Let's start with a methionine, the very first residue of the target chain. It sits at the edge of the binding site, and five different residues of our binder touch it. The target is an alpha/beta hydrolase family protein from Actinomycetes, and the stretch modelled here may be only one domain of it.

The target sequence: MQFISEQRLDDGVLERDFTLGETPGTLWTPDSAQPLPLILMAHNNGMSRKQDRLVARARYTAARGYAVASVDAGG

The binder is a nanobody, a single antibody domain that reaches out with three loops, CDR1, CDR2 and CDR3. I number it straight along the chain, not by an antibody scheme.

The starting nanobody: QVQLAESGGGLVQPGGSLRLSCSASGGTSSILIMGWYRQAPGKQRELVASIFTGGEPNTNYADSVKGRFTISRDNVEKRVYLEMNNLKPEDTAVYYCNALAKLGTYWGQGTQVTVSS

Please keep one thing in mind: when I say binding gets better or worse, that is a computer's prediction, and the structures are computed too; nothing here is measured.

So, the site. On the target, Met1 is touched by the binder's Ile33, Tyr37, Asn98, Leu100 and Thr105. Beside it lies a greasy stretch: Leu27, Leu38, Leu40 and Ala67, met by the binder's Leu32 and Phe52. At another edge runs a loop from Ser32 to Leu36, near the binder's Lys102. Each round changes the current lead, and only a predicted improvement replaces it.

Round one is Thr105Asp, in CDR3. Thr105 hydrogen-bonds through its side chain to the backbone of the target's Met1, and packs against Met1 and Gln2. The predicted grip of the Thr105Asp variant on the target loosens, so the starting design stays the lead. The model finds no placement of Asp105 that it trusts, so we have no new contacts to read. A likely reason is that a negative charge sits poorly against methionine's greasy side chain.

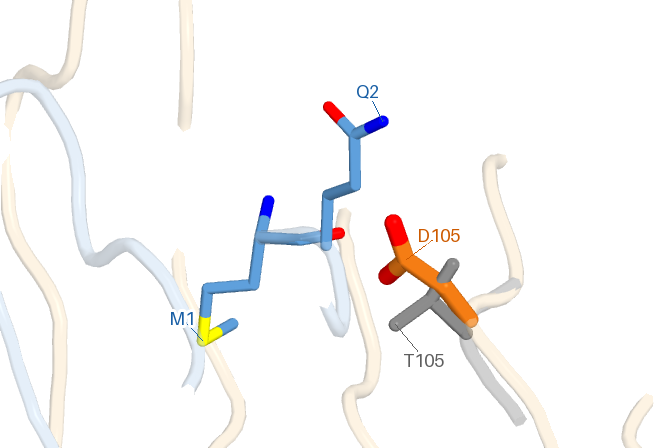
Thr105Asp beside the target's Met1 and Gln2, with the old side chain in gray, the new one in orange and the target's residues in blue. Throughout, dashed lines are the polar contacts of just the one model drawn; only those that persist from model to model count as bonds in the text.

Round two brings two CDR3 mutations together, Leu100Ile and Leu103Asp. Leu100 packs against the target's Met1, Phe3 and Phe18, while Leu103 only grazes Arg16. The predicted outcome for binding is a decline, and the lead is unchanged. Again the pose is too uncertain to read. Aspartate near an arginine looks reasonable on charge alone, yet the pair fails to help, and we can't tell which mutation is responsible.

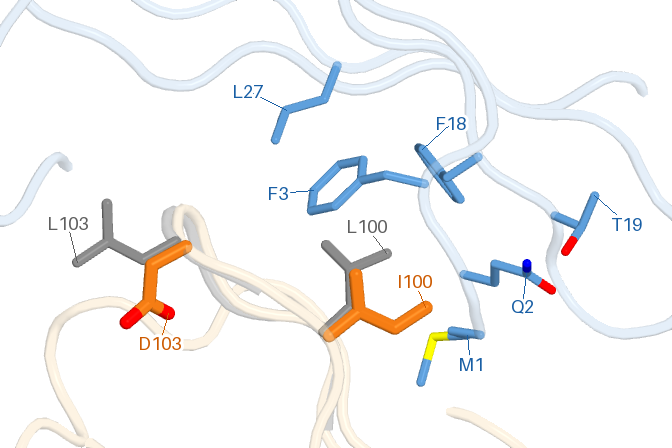
Leu100Ile and Leu103Asp, shown with the target's Met1, Gln2, Phe3, Phe18, Thr19 and Leu27.

Round three is in CDR2: Ser50Thr with Gly54Ala. Ser50 packs on the target's Leu20, and Gly54 has only a passing contact with Leu38. The pair's engagement with the target likely fades, and the lead stays put. Both mutations add just a little bulk, but without a reliable pose the contacts don't explain the loss, or divide it between the two.

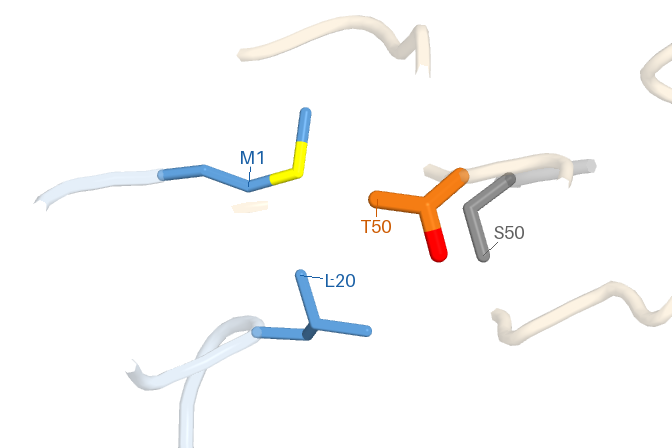
Ser50Thr, with the target's Met1 and Leu20.

Round four joins Phe52Met in CDR2 to Thr105Leu in CDR3. Phe52 lies on the target's Leu38 and Leu40; Thr105 has the Met1 and Gln2 contacts we met before. Together, Phe52Met and Thr105Leu are predicted to weaken binding, so the lead holds. No dependable pose emerges. The pair gives up an aromatic ring and a hydroxyl group at once, and either loss might matter.

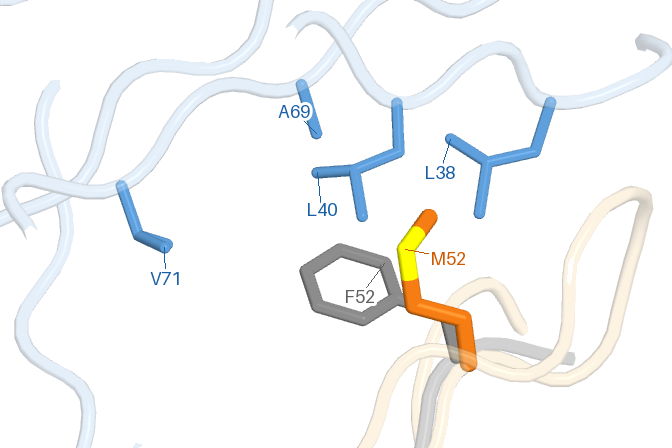
Phe52Met, with the target's Leu38, Leu40, Ala69 and Val71.

Round five is a single mutation in CDR1, Leu32Ile. Leu32 packs against the target's Leu27, Leu38 and Ala67. Score the Leu32Ile variant, and the predicted verdict is inconsequential: about the same, so the lead is kept. Ile32 still covers Leu27 and Leu38 but lets go of Ala67. One greasy side chain replaces another of equal size, which probably explains the small effect.

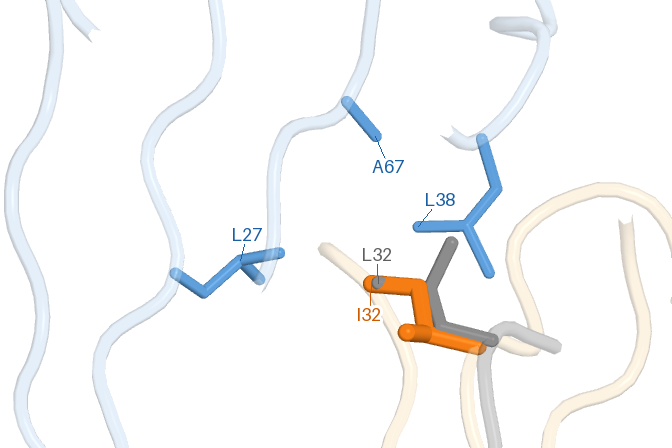
Leu32Ile, with the target's Leu27, Leu38 and Ala67.

Round six is Lys102Gln, in CDR3. Lys102 makes a backbone hydrogen bond to the target's Arg16, packs on Thr29, and uses its side chain to hydrogen-bond to the backbone of Ser32. The predicted grip of the Lys102Gln variant on the target tightens, and by a large margin, so this is the new lead. The backbone bond to Arg16 survives. The glutamine side chain now hydrogen-bonds to the backbone of Gln34 and Leu36, and packs on Pro35 and Leu36. A neutral, polar side chain seems to suit this loop.

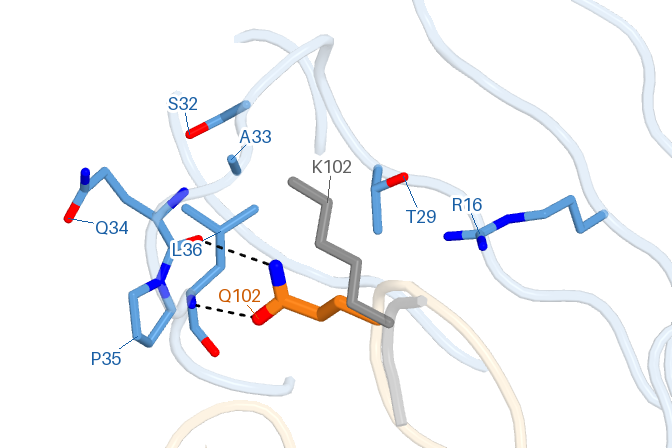
Lys102Gln, with the target's Arg16, Thr29, Ser32, Ala33, Gln34, Pro35 and Leu36.

Round seven makes two mutations, Ser50Pro in CDR2 and Leu103Arg in CDR3. Ser50 packs on the target's Leu20, and Leu103 just brushes Arg16. The predicted outcome for binding is an improvement, a plain one, and both mutations are carried forward. Yet the contacts hardly move: Pro50 still packs on Leu20, and Arg103 still only brushes Arg16. They don't explain the gain, and we can't say which mutation earns it.

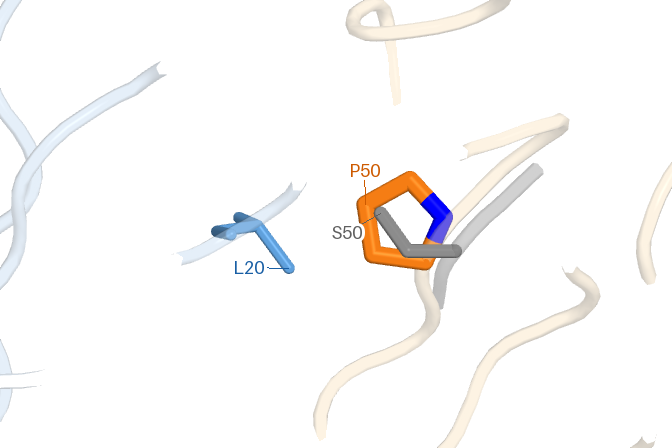
Ser50Pro, with the target's Leu20.

Round eight is Gly54Lys, in CDR2. In the current lead, Gly54 has no lasting contact with the target. The Gly54Lys variant's engagement with the target likely fades, and the lead remains. Lys54 skims Leu38 and Leu40, while the binder's Tyr37 loses its hydrogen bond to the backbone of Gly21. A charged side chain probably gains little from greasy leucines.

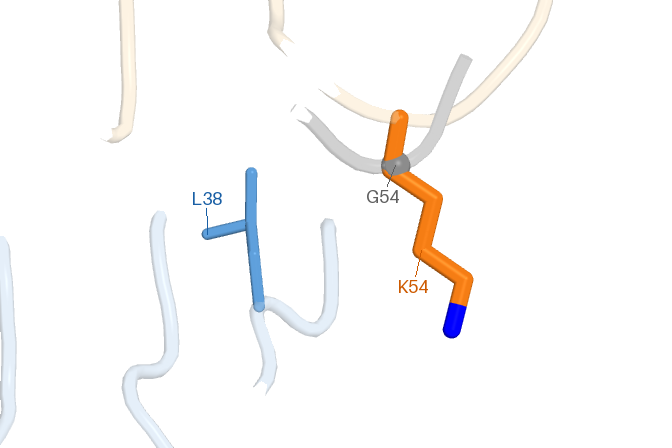
Gly54Lys, with the target's Leu38.

Round nine goes back to CDR3 with Leu100Phe and Ala101Leu. Leu100 packs on the target's Met1, Phe3 and Phe18; Ala101 lightly touches Phe3. Together, Leu100Phe and Ala101Leu are predicted to weaken binding severely, and the lead stands. The pose can't be trusted. Both new side chains are larger, so crowding is a fair guess, but the two effects can't be separated.

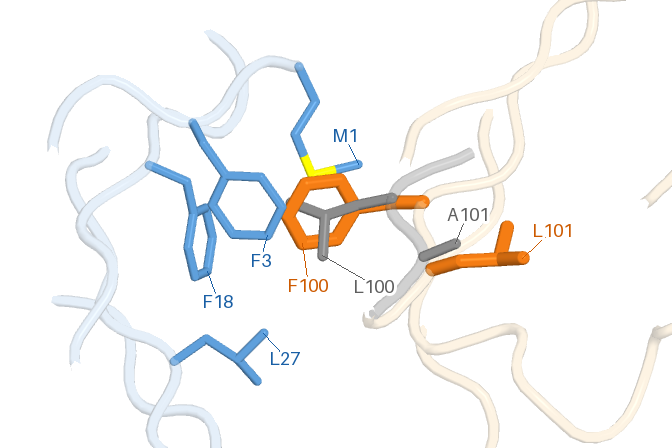
Leu100Phe and Ala101Leu, with the target's Met1, Phe3, Phe18 and Leu27.

Round ten is Gly55Phe, in CDR2. Gly55 makes no steady contact with the target. Score the Gly55Phe variant, and the predicted verdict is beneficial, a plain gain, so it becomes the new lead. Phe55 packs across the target's Leu38, Ile39 and Leu40. A large aromatic side chain likely does well here because its neighbors are all greasy.

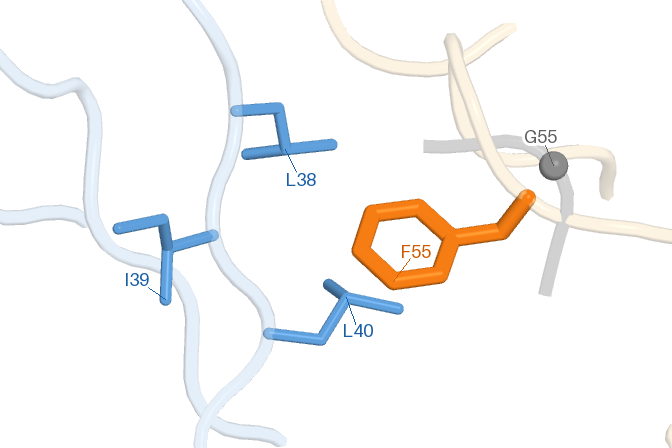
Gly55Phe, with the target's Leu38, Ile39 and Leu40.

Round eleven is Phe52Leu, close by in CDR2. Phe52 packs on the target's Leu38 and Leu40. The predicted grip of the Phe52Leu variant on the target loosens greatly, and the lead stays. Leu52 keeps Leu40 but drops Leu38. Elsewhere the binder's CDR1 contacts shuffle, some won and some lost, and Tyr37 again gives up its bond to Gly21. Leucine is smaller and has no ring, so it probably covers this patch less well.

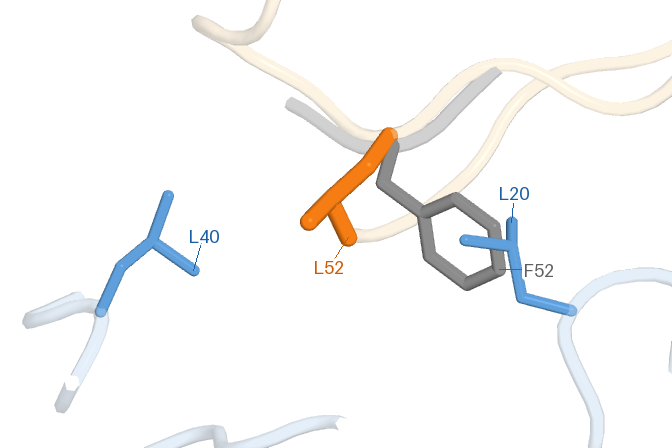
Phe52Leu, with the target's Leu20 and Leu40.

Round twelve is Gln102Ile. Gln102 has its backbone bond to the target's Arg16, its side-chain bonds to the backbone of Gln34 and Leu36, and its packing on Pro35 and Leu36. The predicted outcome for binding is a decline, and the lead is unchanged. Ile102 keeps the Arg16 bond and the packing; only the side-chain hydrogen bonds disappear. Isoleucine can't make them, and that is the likely cost.

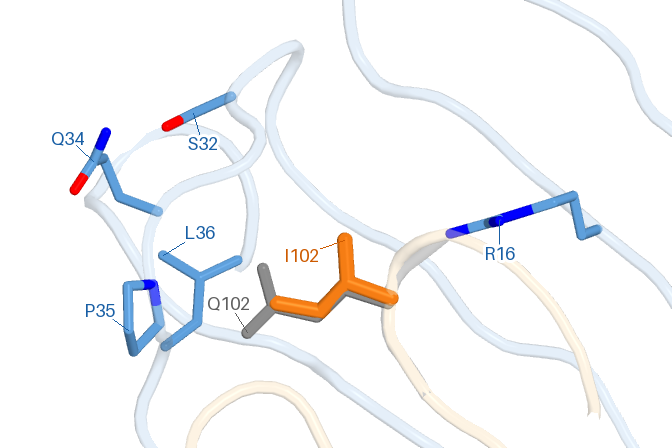
Gln102Ile, with the target's Arg16, Ser32, Gln34, Pro35 and Leu36.

Round thirteen repeats Leu32Ile, now on the current lead. Leu32 still packs on the target's Leu27, Leu38 and Ala67. The variant's engagement with the target likely fades, and steeply, so the lead is kept. As before, Ala67 slips away from residue 32. This time Phe52 also loses Leu38, and Tyr37 loses its Gly21 bond. Perhaps the side chain's shape matters more in these new surroundings.

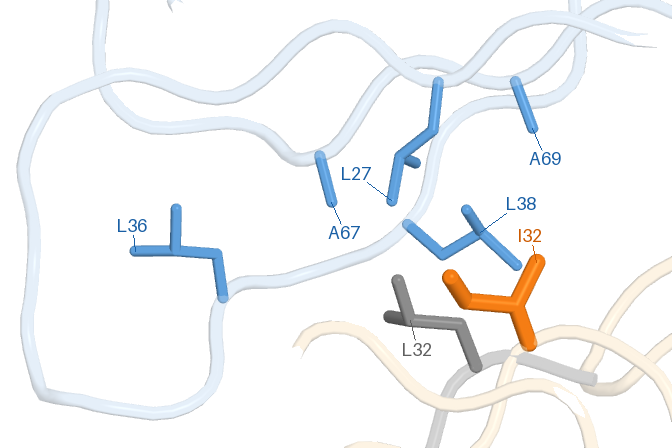
Leu32Ile in the later lead, with the target's Leu27, Leu36, Leu38, Ala67 and Ala69.

Round fourteen pairs Ile33Thr in CDR1 with Gln102Gly in CDR3. Ile33 packs on the target's Met1 and Phe18, and Gln102 has the loop contacts just described. Together, Ile33Thr and Gln102Gly are predicted to weaken binding badly, and the lead holds. There is no pose to rely on. The pair removes greasy surface and a hydrogen-bonding side chain together, so the blame stays shared.

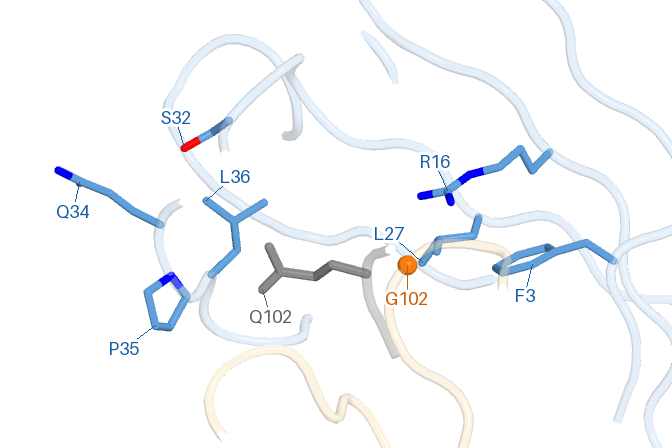
Gln102Gly, with the target's Phe3, Arg16, Leu27, Ser32, Gln34, Pro35 and Leu36.

Round fifteen is Leu32Met. Leu32 has the same three partners: Leu27, Leu38 and Ala67. Score the Leu32Met variant, and the predicted verdict is detrimental, strongly so; the lead stays. Oddly, Met32 keeps all three partners, and the only listed loss is Gln102's packing on Pro35. The contacts don't account for so large a drop.

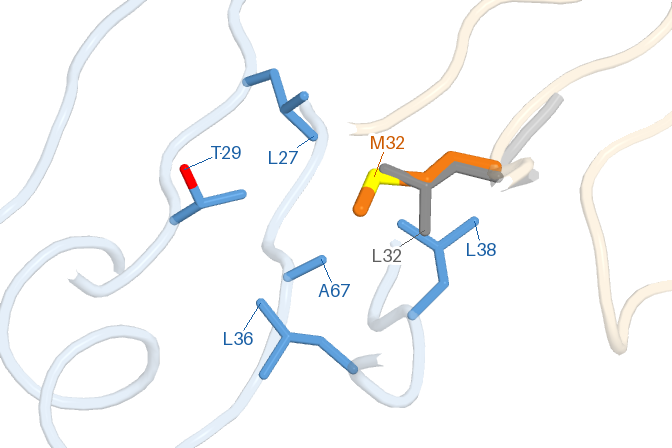
Leu32Met, with the target's Leu27, Thr29, Leu36, Leu38 and Ala67.

Round sixteen is Leu32Arg, at that same greasy spot. The predicted grip of the Leu32Arg variant on the target loosens sharply, and the lead is retained. Arg32 gains a side-chain hydrogen bond to the backbone of Leu36 but packs only on Leu38, losing Leu27 and Ala67. Tyr37's bond to Gly21 goes as well. A positive charge is probably a poor match for this greasy surface.

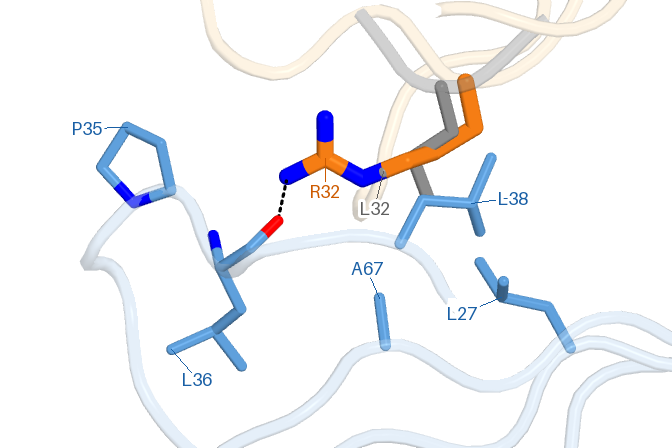
Leu32Arg, with the target's Leu27, Pro35, Leu36, Leu38 and Ala67.

That was the last round. The overall best is the lead from round ten, carrying Lys102Gln, Ser50Pro, Leu103Arg and Gly55Phe, and it is predicted to bind far better than the start.

The final nanobody: QVQLAESGGGLVQPGGSLRLSCSASGGTSSILIMGWYRQAPGKQRELVAPIFTGFEPNTNYADSVKGRFTISRDNVEKRVYLEMNNLKPEDTAVYYCNALAQRGTYWGQGTQVTVSS

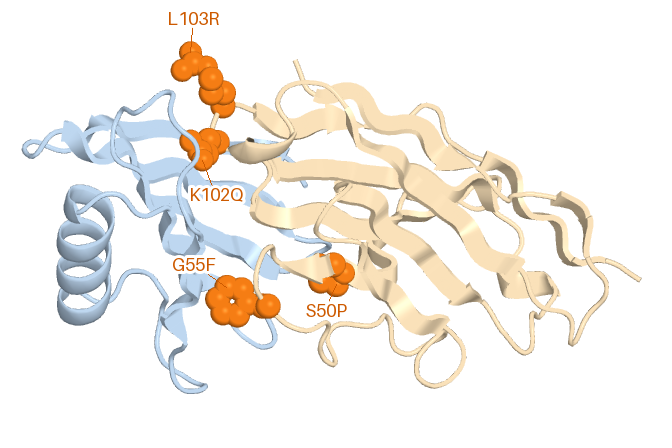
The whole final complex, with the target in pale blue, the binder in pale orange and the side chains that differ from the start as orange spheres.

So what does this target want from a binder? The predictions favor greasy side chains over its Leu27, Leu38, Leu40 and Ala67. At binder position 32 they favor leucine: isoleucine is neutral at first but costly later, and methionine and arginine are costly too. At 52 they favor phenylalanine over leucine, and at 55 a phenylalanine over the bare glycine. Lysine at 54 is best avoided.

Facing the loop from Gln34 to Leu36, position 102 favors glutamine, which hydrogen-bonds and packs; lysine and isoleucine both do less well. Around Met1, keeping Leu100 and Thr105 looks sensible. Aspartate at 105 is disfavored by itself, but the other changes at these two positions came in pairs, so that advice is softer. Proline at 50 and arginine at 103 arrived together, so keep them as a pair until someone tests them apart. And whether any of these designs truly binds, only an experiment can say.